# Reshaping a minibinder for bacterial NADH dehydrogenase

The target was a bacterial NADH dehydrogenase, or possibly one domain of it.

Target sequence: MATVVQSLEEIVTSRRGMPSQLIEVLQDLQEAEGFVSEDAMRMVSEQLDVPLIEVYRVASFYKAFTLAPRGRHVITVCMGTACHVRGAPRMLDEVLGQLDVRPGETTEDGNFTVERVNCLGACALGPVVVLDGVYHDHMTPGKLRKLIQSVRATENGGDSNA

Starting binder sequence: QSFVERSRARIRREFDRMRGFFGSPSLARDIERSLERLFDEAERLLRSGRYDEAREEVRRIEENARVFERAEREAARRAQ

Predicted structure:
């Protein structure tokens, strides 16, 4: 239990002076923190002796890496044609405004990342929102608001006096 | 003007255009310093008569700087 979690420093220094391990270190950092932080990139550059521009290039190139903190929960709004006609743009605007983020960004509290996609292949069930891999069909701004609230209640131990 | 300095001038202009797309001003400054250090090394190699090594270093810098194009495209997609 206590010996499973590695600190950022432990991850990076285990590969000190091994520039060929750059992708591996970034993978371990991504897994450990959920994103690759600016401080982590600086540490990687220093400890592996890789120019910071090169660390940034590799970290920004692969979809597996996130340079902003990835939210604990990811909300994906389908913007396909059928979903669009059924109100997806209004729903996306609502969640972006409620959470005060732009698409692809993570809330300041670290809880939510909001994304958009062109089509999920479920047009007949639209508007569709995916939360942490679970499909929610026939969504409305009100239903999405409730869904977000239920996620927050689950994180707080399920107590919802509001 | 040497090939090192021509590349430096071009990459510097590209970086300045991209400066606002990095996550923080301090990260942007550190990336800028990283680029300048690489060009300083290429210049040192050139002055030492190690021409092929200087050219390879510049090639490496230019490859790393291609990230500016990728970052710009990604930022545009997220804004759509």
């Amino acid at each position: 239990m206590a010996t499973v979690v590695q600190s950022l420093e432990e991850i990076v220094t285990s590969r000190r002076g091994m520039p060929s391990q750059l992708i591996e270190v970034l993978q371990d950092l991504q897994e450990a923190e959920g994103f690759v932080s600016e401080d982590a990139m600086r540490m990687v550059s220093e400890q592996l002796d890789v120019p910071l521009i090169e660390v940034y290039r590799v970290a920004s190139f692969y979809k597996a890496f996130t340079l902003a903190p990835r939210g604990r929960h990811v909300i994906t709004v389908c913007m396909g044609t059928a979903c669009h006609v059924r109100g997806a743009p209004r729903m996306l605007d609502e969640v972006l405004g409620q959470l005060d983020v732009r698409p692809g960004e993570t809330t300041e509290d670290g809880n939510f990342t909001v994304e958009r996609v062109n089509c999920l292949g479920a047009c007949a069930l639209g508007p569709v929102v995916v939360l942490d891999g679970v499909y929610h069909d026939h969504m409305t701004p009100g239903k999405l608001r409730k869904l977000i609230q239920s996620v927050r209640a689950t994180e707080n131990g399920g107590d919802s006096n509001a | 003007q040497s090939f090192v300095e021509r590349s430096r001038a071009r990459i510097r202009r590209e970086f300045d255009r991209m400066r606002g797309f990095f996550g923080s001003p301090s990260l942007a400054r550190d990336i800028e310093r990283s680029l300048e250090r690489l060009f300083d090394e290429a210049e040192r190699l050139l002055r030492s008569g190690r021409y092929d090594e200087a050219r390879e270093e510049v090639r490496r810098i230019e490859e790393n700087a291609r990230v500016f194009e990728r970052a710009e495209r990604e930022a545009a997609r997220r804004a759509q």

All structures and effects on binding described here were predicted by computer, not measured.

## Around the target's Y56 and P51

Let's talk about F22Y, in the binder's first helix, where phenylalanine rested against target Y56. The change was predicted to hurt binding, so the starting design remained the reference, the best design so far and the basis for the next variant. Tyrosine still met Y56, and the contacts did not explain the loss.

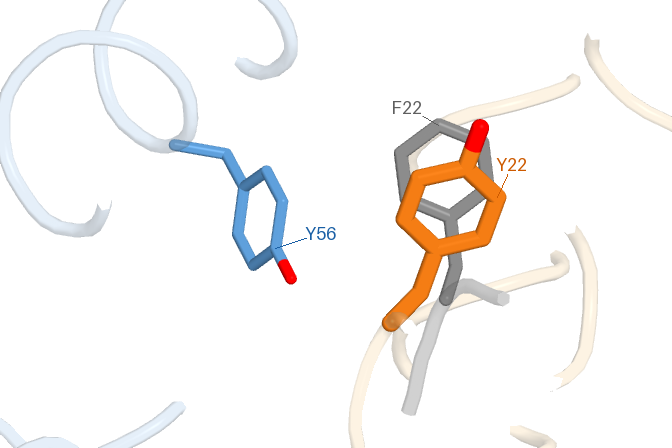
F22Y beside target Y56, with the old side chain in gray, the new one in orange and the target residue in blue. Throughout, dashed lines are the polar contacts of just the one model drawn; the discussion ignores those that don't recur across predictions.

L38D replaced a leucine in the binder's second helix that lay against target P51. Relative to the reference, it seemed to strongly disfavor complex formation in the model. Aspartate made no lasting contact, and binder S34 stopped nestling against target L52. The short, charged side chain was probably a poor cover for the proline ring.

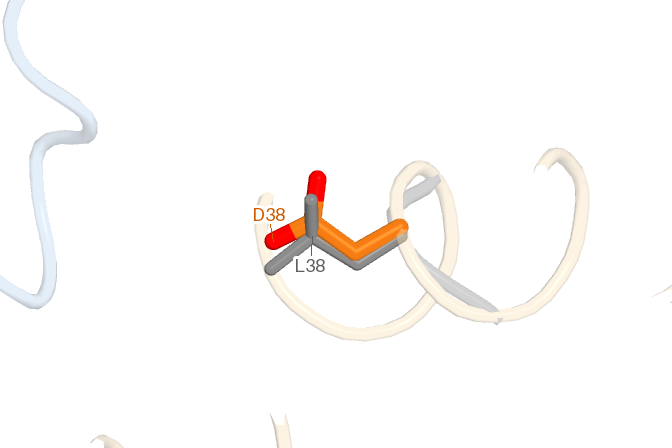
L38D, with the old binder laid onto the new pose and no target residue near enough to draw.

In the third helix, binder V67 sat against target Y56 and R57. The thing to know about V67A is that it greatly weakened the predicted interaction. Alanine kept R57 but lost Y56. Binder F68 picked up a contact with that ring, apparently too little to replace valine's methyl groups.

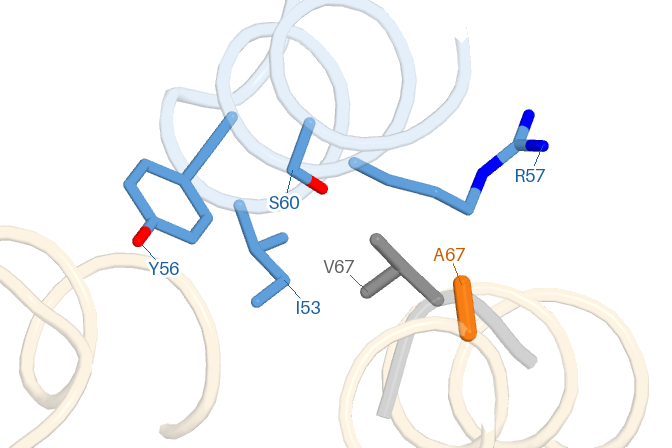
V67A with target I53, Y56, R57 and S60.

## Between the target's R42 and Y56

Binder D30, in the second helix, formed a salt bridge with target R42. Owing to D30E, the modelled complex weakened sharply. The variant could not be placed reliably on the target. Since glutamate kept the charge, its extra length was the likely problem.

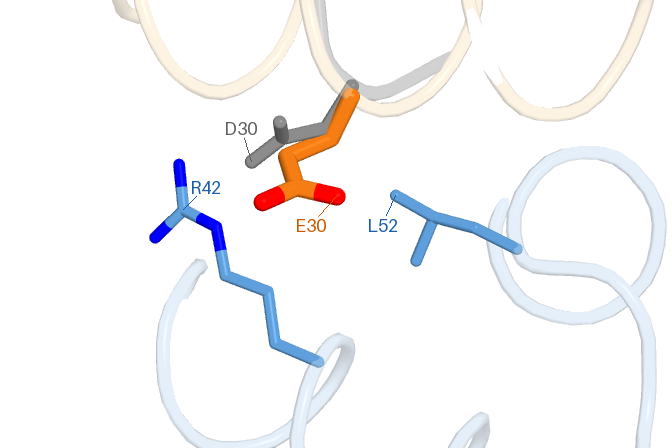
D30E laid onto the earlier design's pose, with target R42 and L52.

A turn away, binder L27 touched target E38 and Y56. L27Y, within this binding region, had a roughly neutral influence on predicted binding and was not kept. Tyrosine held those contacts and also reached target M41, R42 and L52. The cost of partly burying its hydroxyl may have offset the wider coverage.

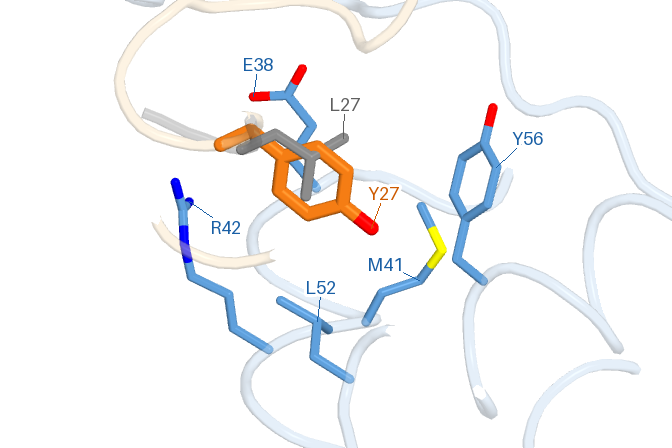
L27Y with target E38, M41, R42, L52 and Y56, the old binder laid onto the new pose.

Let's talk about D30S, which put serine in place of the binder's salt bridge partner for target R42. It hurt predicted binding badly. Serine still formed a hydrogen bond to R42, but the binder shifted on the target. Together with D30E, this suggested that the position needed both aspartate's charge and its length.

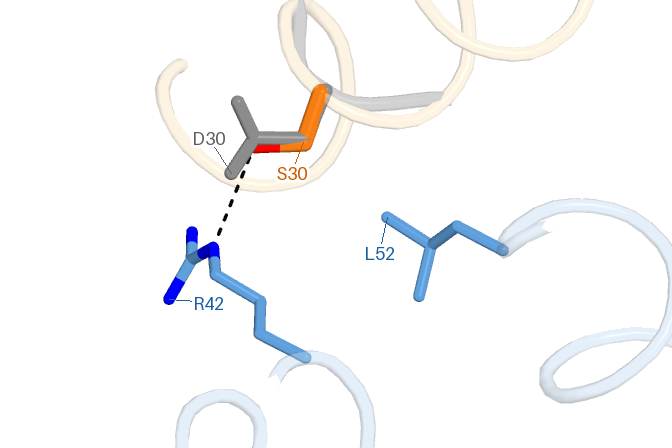
D30S with target R42 and L52, the old binder laid onto the new pose.

V67R put a long, charged side chain where the binder's valine met target Y56 and R57. Compared with the reference, it appeared to heavily disfavor the computed complex. No dependable binding arrangement emerged. Arginine may have crowded the site and repelled R57, while alanine had been too small to fill it.

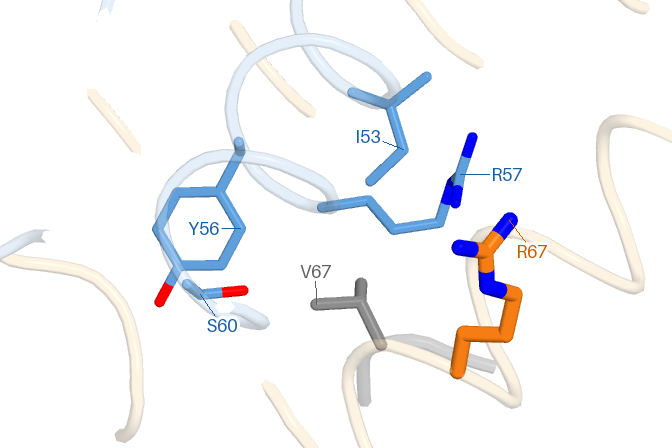
V67R laid onto the earlier design's pose, with target I53, Y56, R57 and S60.

L27F returned to the binder leucine that touched target E38 and Y56. The thing to know about this change is that it strengthened the predicted interaction, making it the new reference. Like tyrosine, phenylalanine added target M41, R42 and L52, while binder S34 settled against target I53. The ring probably covered this partly greasy patch without the burden of a hydroxyl.

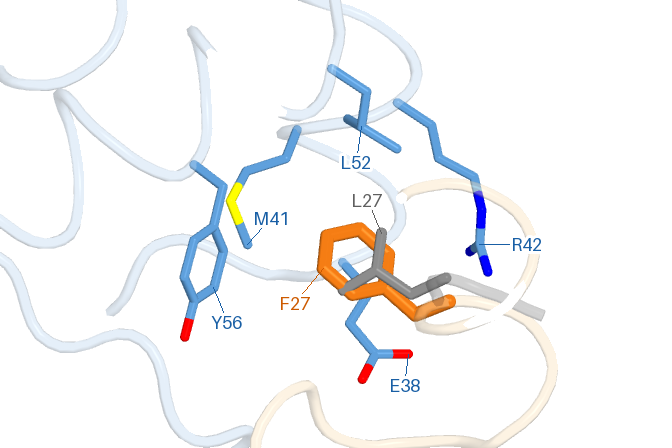
L27F with target E38, M41, R42, L52 and Y56.

## Along the second and third helices

Binder N64, in the third helix, leaned on target I53, E54 and R57 and formed a hydrogen bond to R57. With N64Y, the modelled complex stayed about as stable as before, and the reference stood. Tyrosine retained I53 and E54 but lost R57, which binder V67 now touched. Binder S34 and F68 no longer pressed against I53. The ring's larger surface may have balanced these losses.

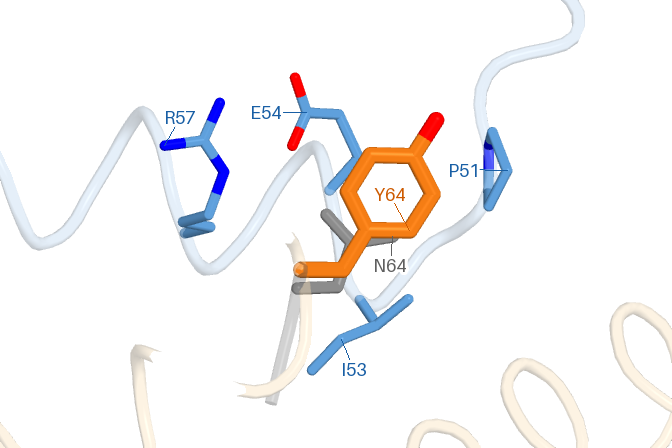
N64Y with target P51, I53, E54 and R57.

Binder F27 spanned target E38, M41, R42, L52 and Y56. F27I, within that patch, strongly disfavored predicted binding. The binder's placement became uncertain. Isoleucine is hydrophobic too, but it branches next to the backbone and probably could not match the ring's reach or flat shape.

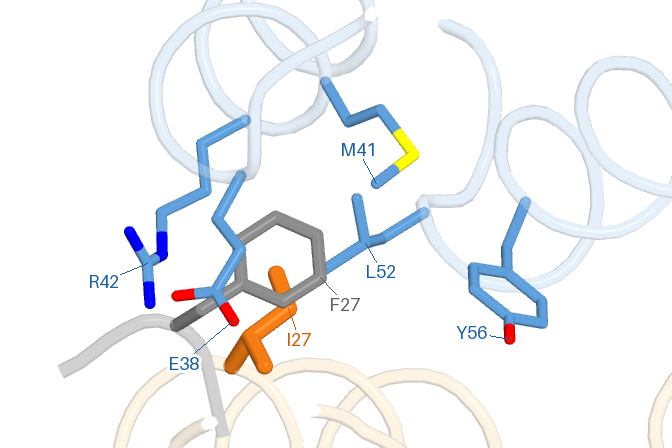
F27I with target E38, M41, R42, L52 and Y56.

Let's talk about R60W, in the binder's third helix, where arginine formed a salt bridge with target E54. It didn't appreciably change predicted binding and was set aside. Tryptophan lay against E54 instead, so either that contact compensated or the salt bridge had contributed little.

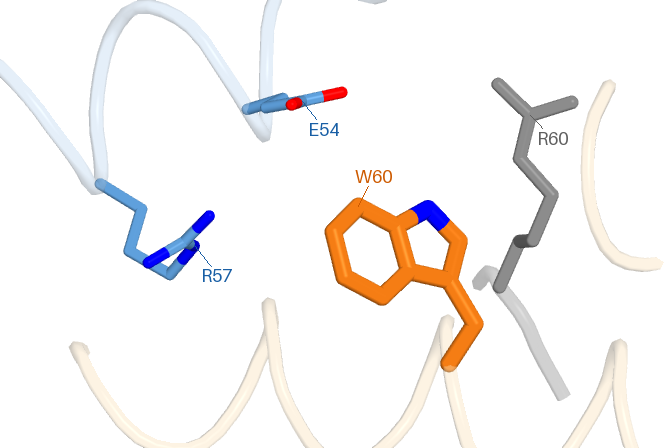
R60W with target E54 and R57.

F27H put a different ring where the binder's phenylalanine covered target E38, M41, R42, L52 and Y56. Relative to the reference, it seemed to greatly disfavor complex formation in the prediction. The model found no convincing way to seat the variant. Histidine is smaller and more polar, which suggested that aromatic character alone was not enough.

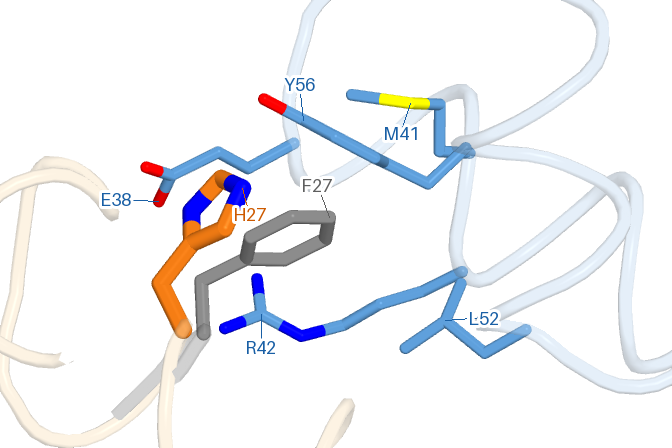
F27H laid onto the earlier design's pose, with target E38, M41, R42, L52 and Y56.

## Beside the target's E54, P51 and F61

R60E reversed the charge of the binder arginine paired with target E54. The thing to know is that it left the predicted interaction essentially alone, and arginine stayed. Glutamate had no consistent partner on the target. Along with R60W, this implied that the salt bridge was dispensable.

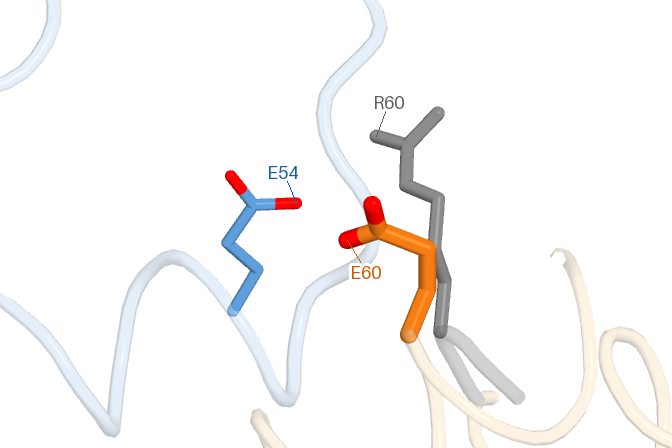
R60E with target E54.

L38E revisited the binder leucine resting on target P51. After this change, the computed complex held about as well as before, so the reference was retained. Glutamate still reached P51, although binder S34 eased away from target I53 and binder R78 came near the similarly charged target R102. Since aspartate had fared so poorly with the same charge, reach seemed to be what mattered here.

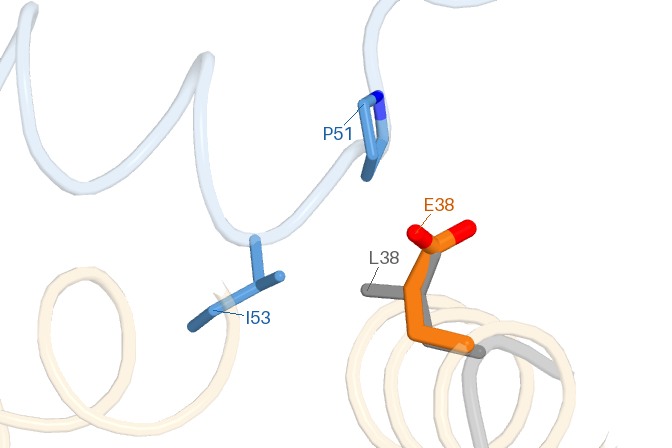
L38E with target P51 and I53.

Binder R70, in the third helix, only grazed target R57 and F61. R70E, at this edge of the binding region, had a neutral influence on predicted binding and was not carried forward. Glutamate made no persistent contact, and there had probably been little to lose.

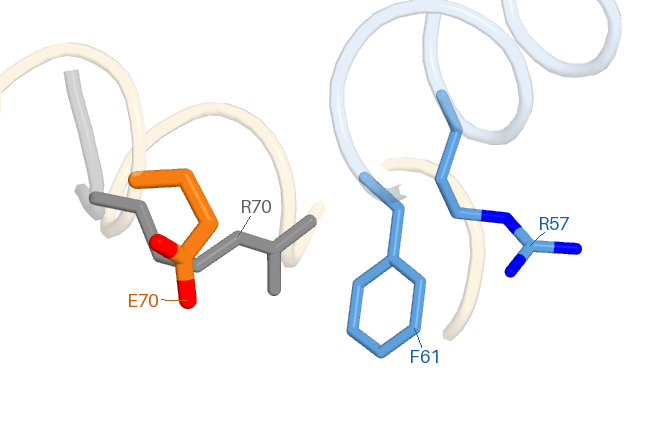
R70E with target R57 and F61.

## The third helix, the loop and the first helix

Let's talk about A71F, at a third-helix alanine of the binder that had no regular contact with the target. It helped predicted binding and joined L27F in the reference. The new ring lay against target Y56, while binder F22 gained a contact with target I53 and binder F68 lost one. Enclosing more of the tyrosine ring was the likely benefit.

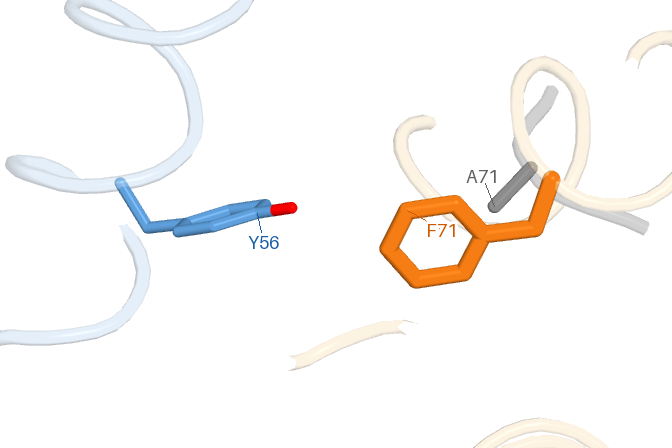
A71F with target Y56.

G23A added a methyl group in the loop after the binder's first helix, where glycine just brushed target E38. Against the reference, it seemed to disfavor the modelled complex. Alanine made fuller contact with E38, but target I53 passed from binder F22 back to F68. The loop may have needed a backbone shape that glycine adopts more easily.

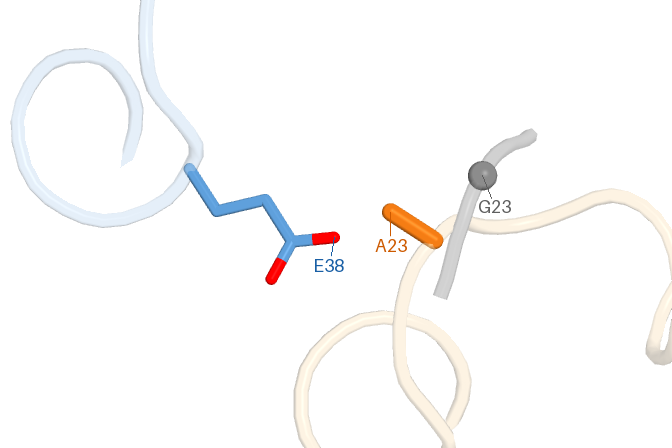
G23A with target E38.

Binder F21, in the first helix, made only glancing contact with target Y56. The thing to know about F21L is that it weakened the predicted interaction. Leucine skimmed target R102 instead, and binder F68 again replaced F22 against target I53. The original ring may have helped position its neighbors despite touching little of the target itself.

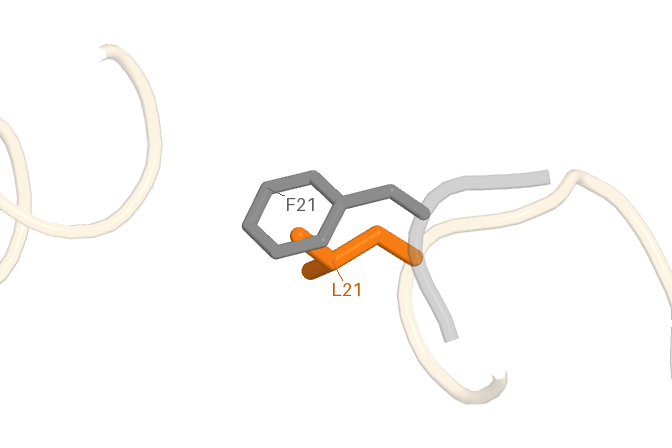
F21L, with the old binder laid onto the new pose and no target residue near enough to draw.

## The whole interface

The best design was L27F/A71F. It was predicted to bind far better than the starting design, and its interface was modelled with confidence.

Final binder sequence: QSFVERSRARIRREFDRMRGFFGSPSFARDIERSLERLFDEAERLLRSGRYDEAREEVRRIEENARVFERFEREAARRAQ

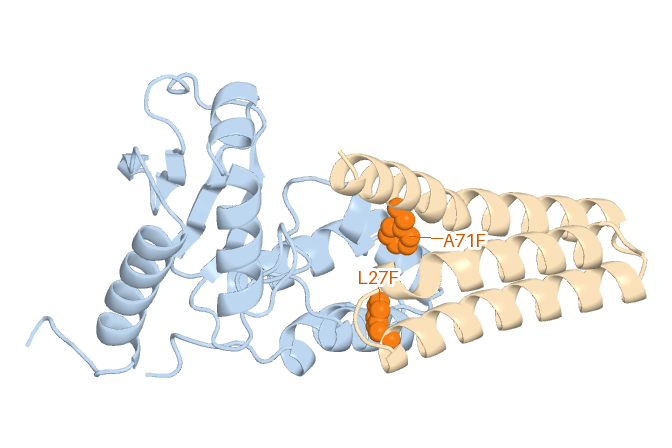
The final complex, with the target in pale blue, the binder in pale orange and the L27F/A71F side chains as orange spheres.

The predictions favored well-fitted nonpolar side chains around target Y56: phenylalanine at binder positions 22, 27 and 71, and a compact valine at 67. They also favored aspartate at binder position 30, paired with target R42, and a side chain at 38 able to reach target P51, whether leucine or glutamate. Binder F21 and G23 were worth keeping despite their faint contacts.

In the final model, binder I31, S34 and L35 covered the target's L52 and I53 stretch, while binder S24 and S26 formed hydrogen bonds to target E38 and R42, respectively. None of these was varied, so their preferences remained untested. Binder positions 60, 64 and 70 tolerated the changes tried without improving.

The predictions argued against histidine or isoleucine at binder position 27, alanine or arginine at 67, a longer or uncharged residue at 30, and aspartate at 38. At binder positions 22 and 27, both facing target Y56, they favored a plain phenyl ring over one carrying a hydroxyl.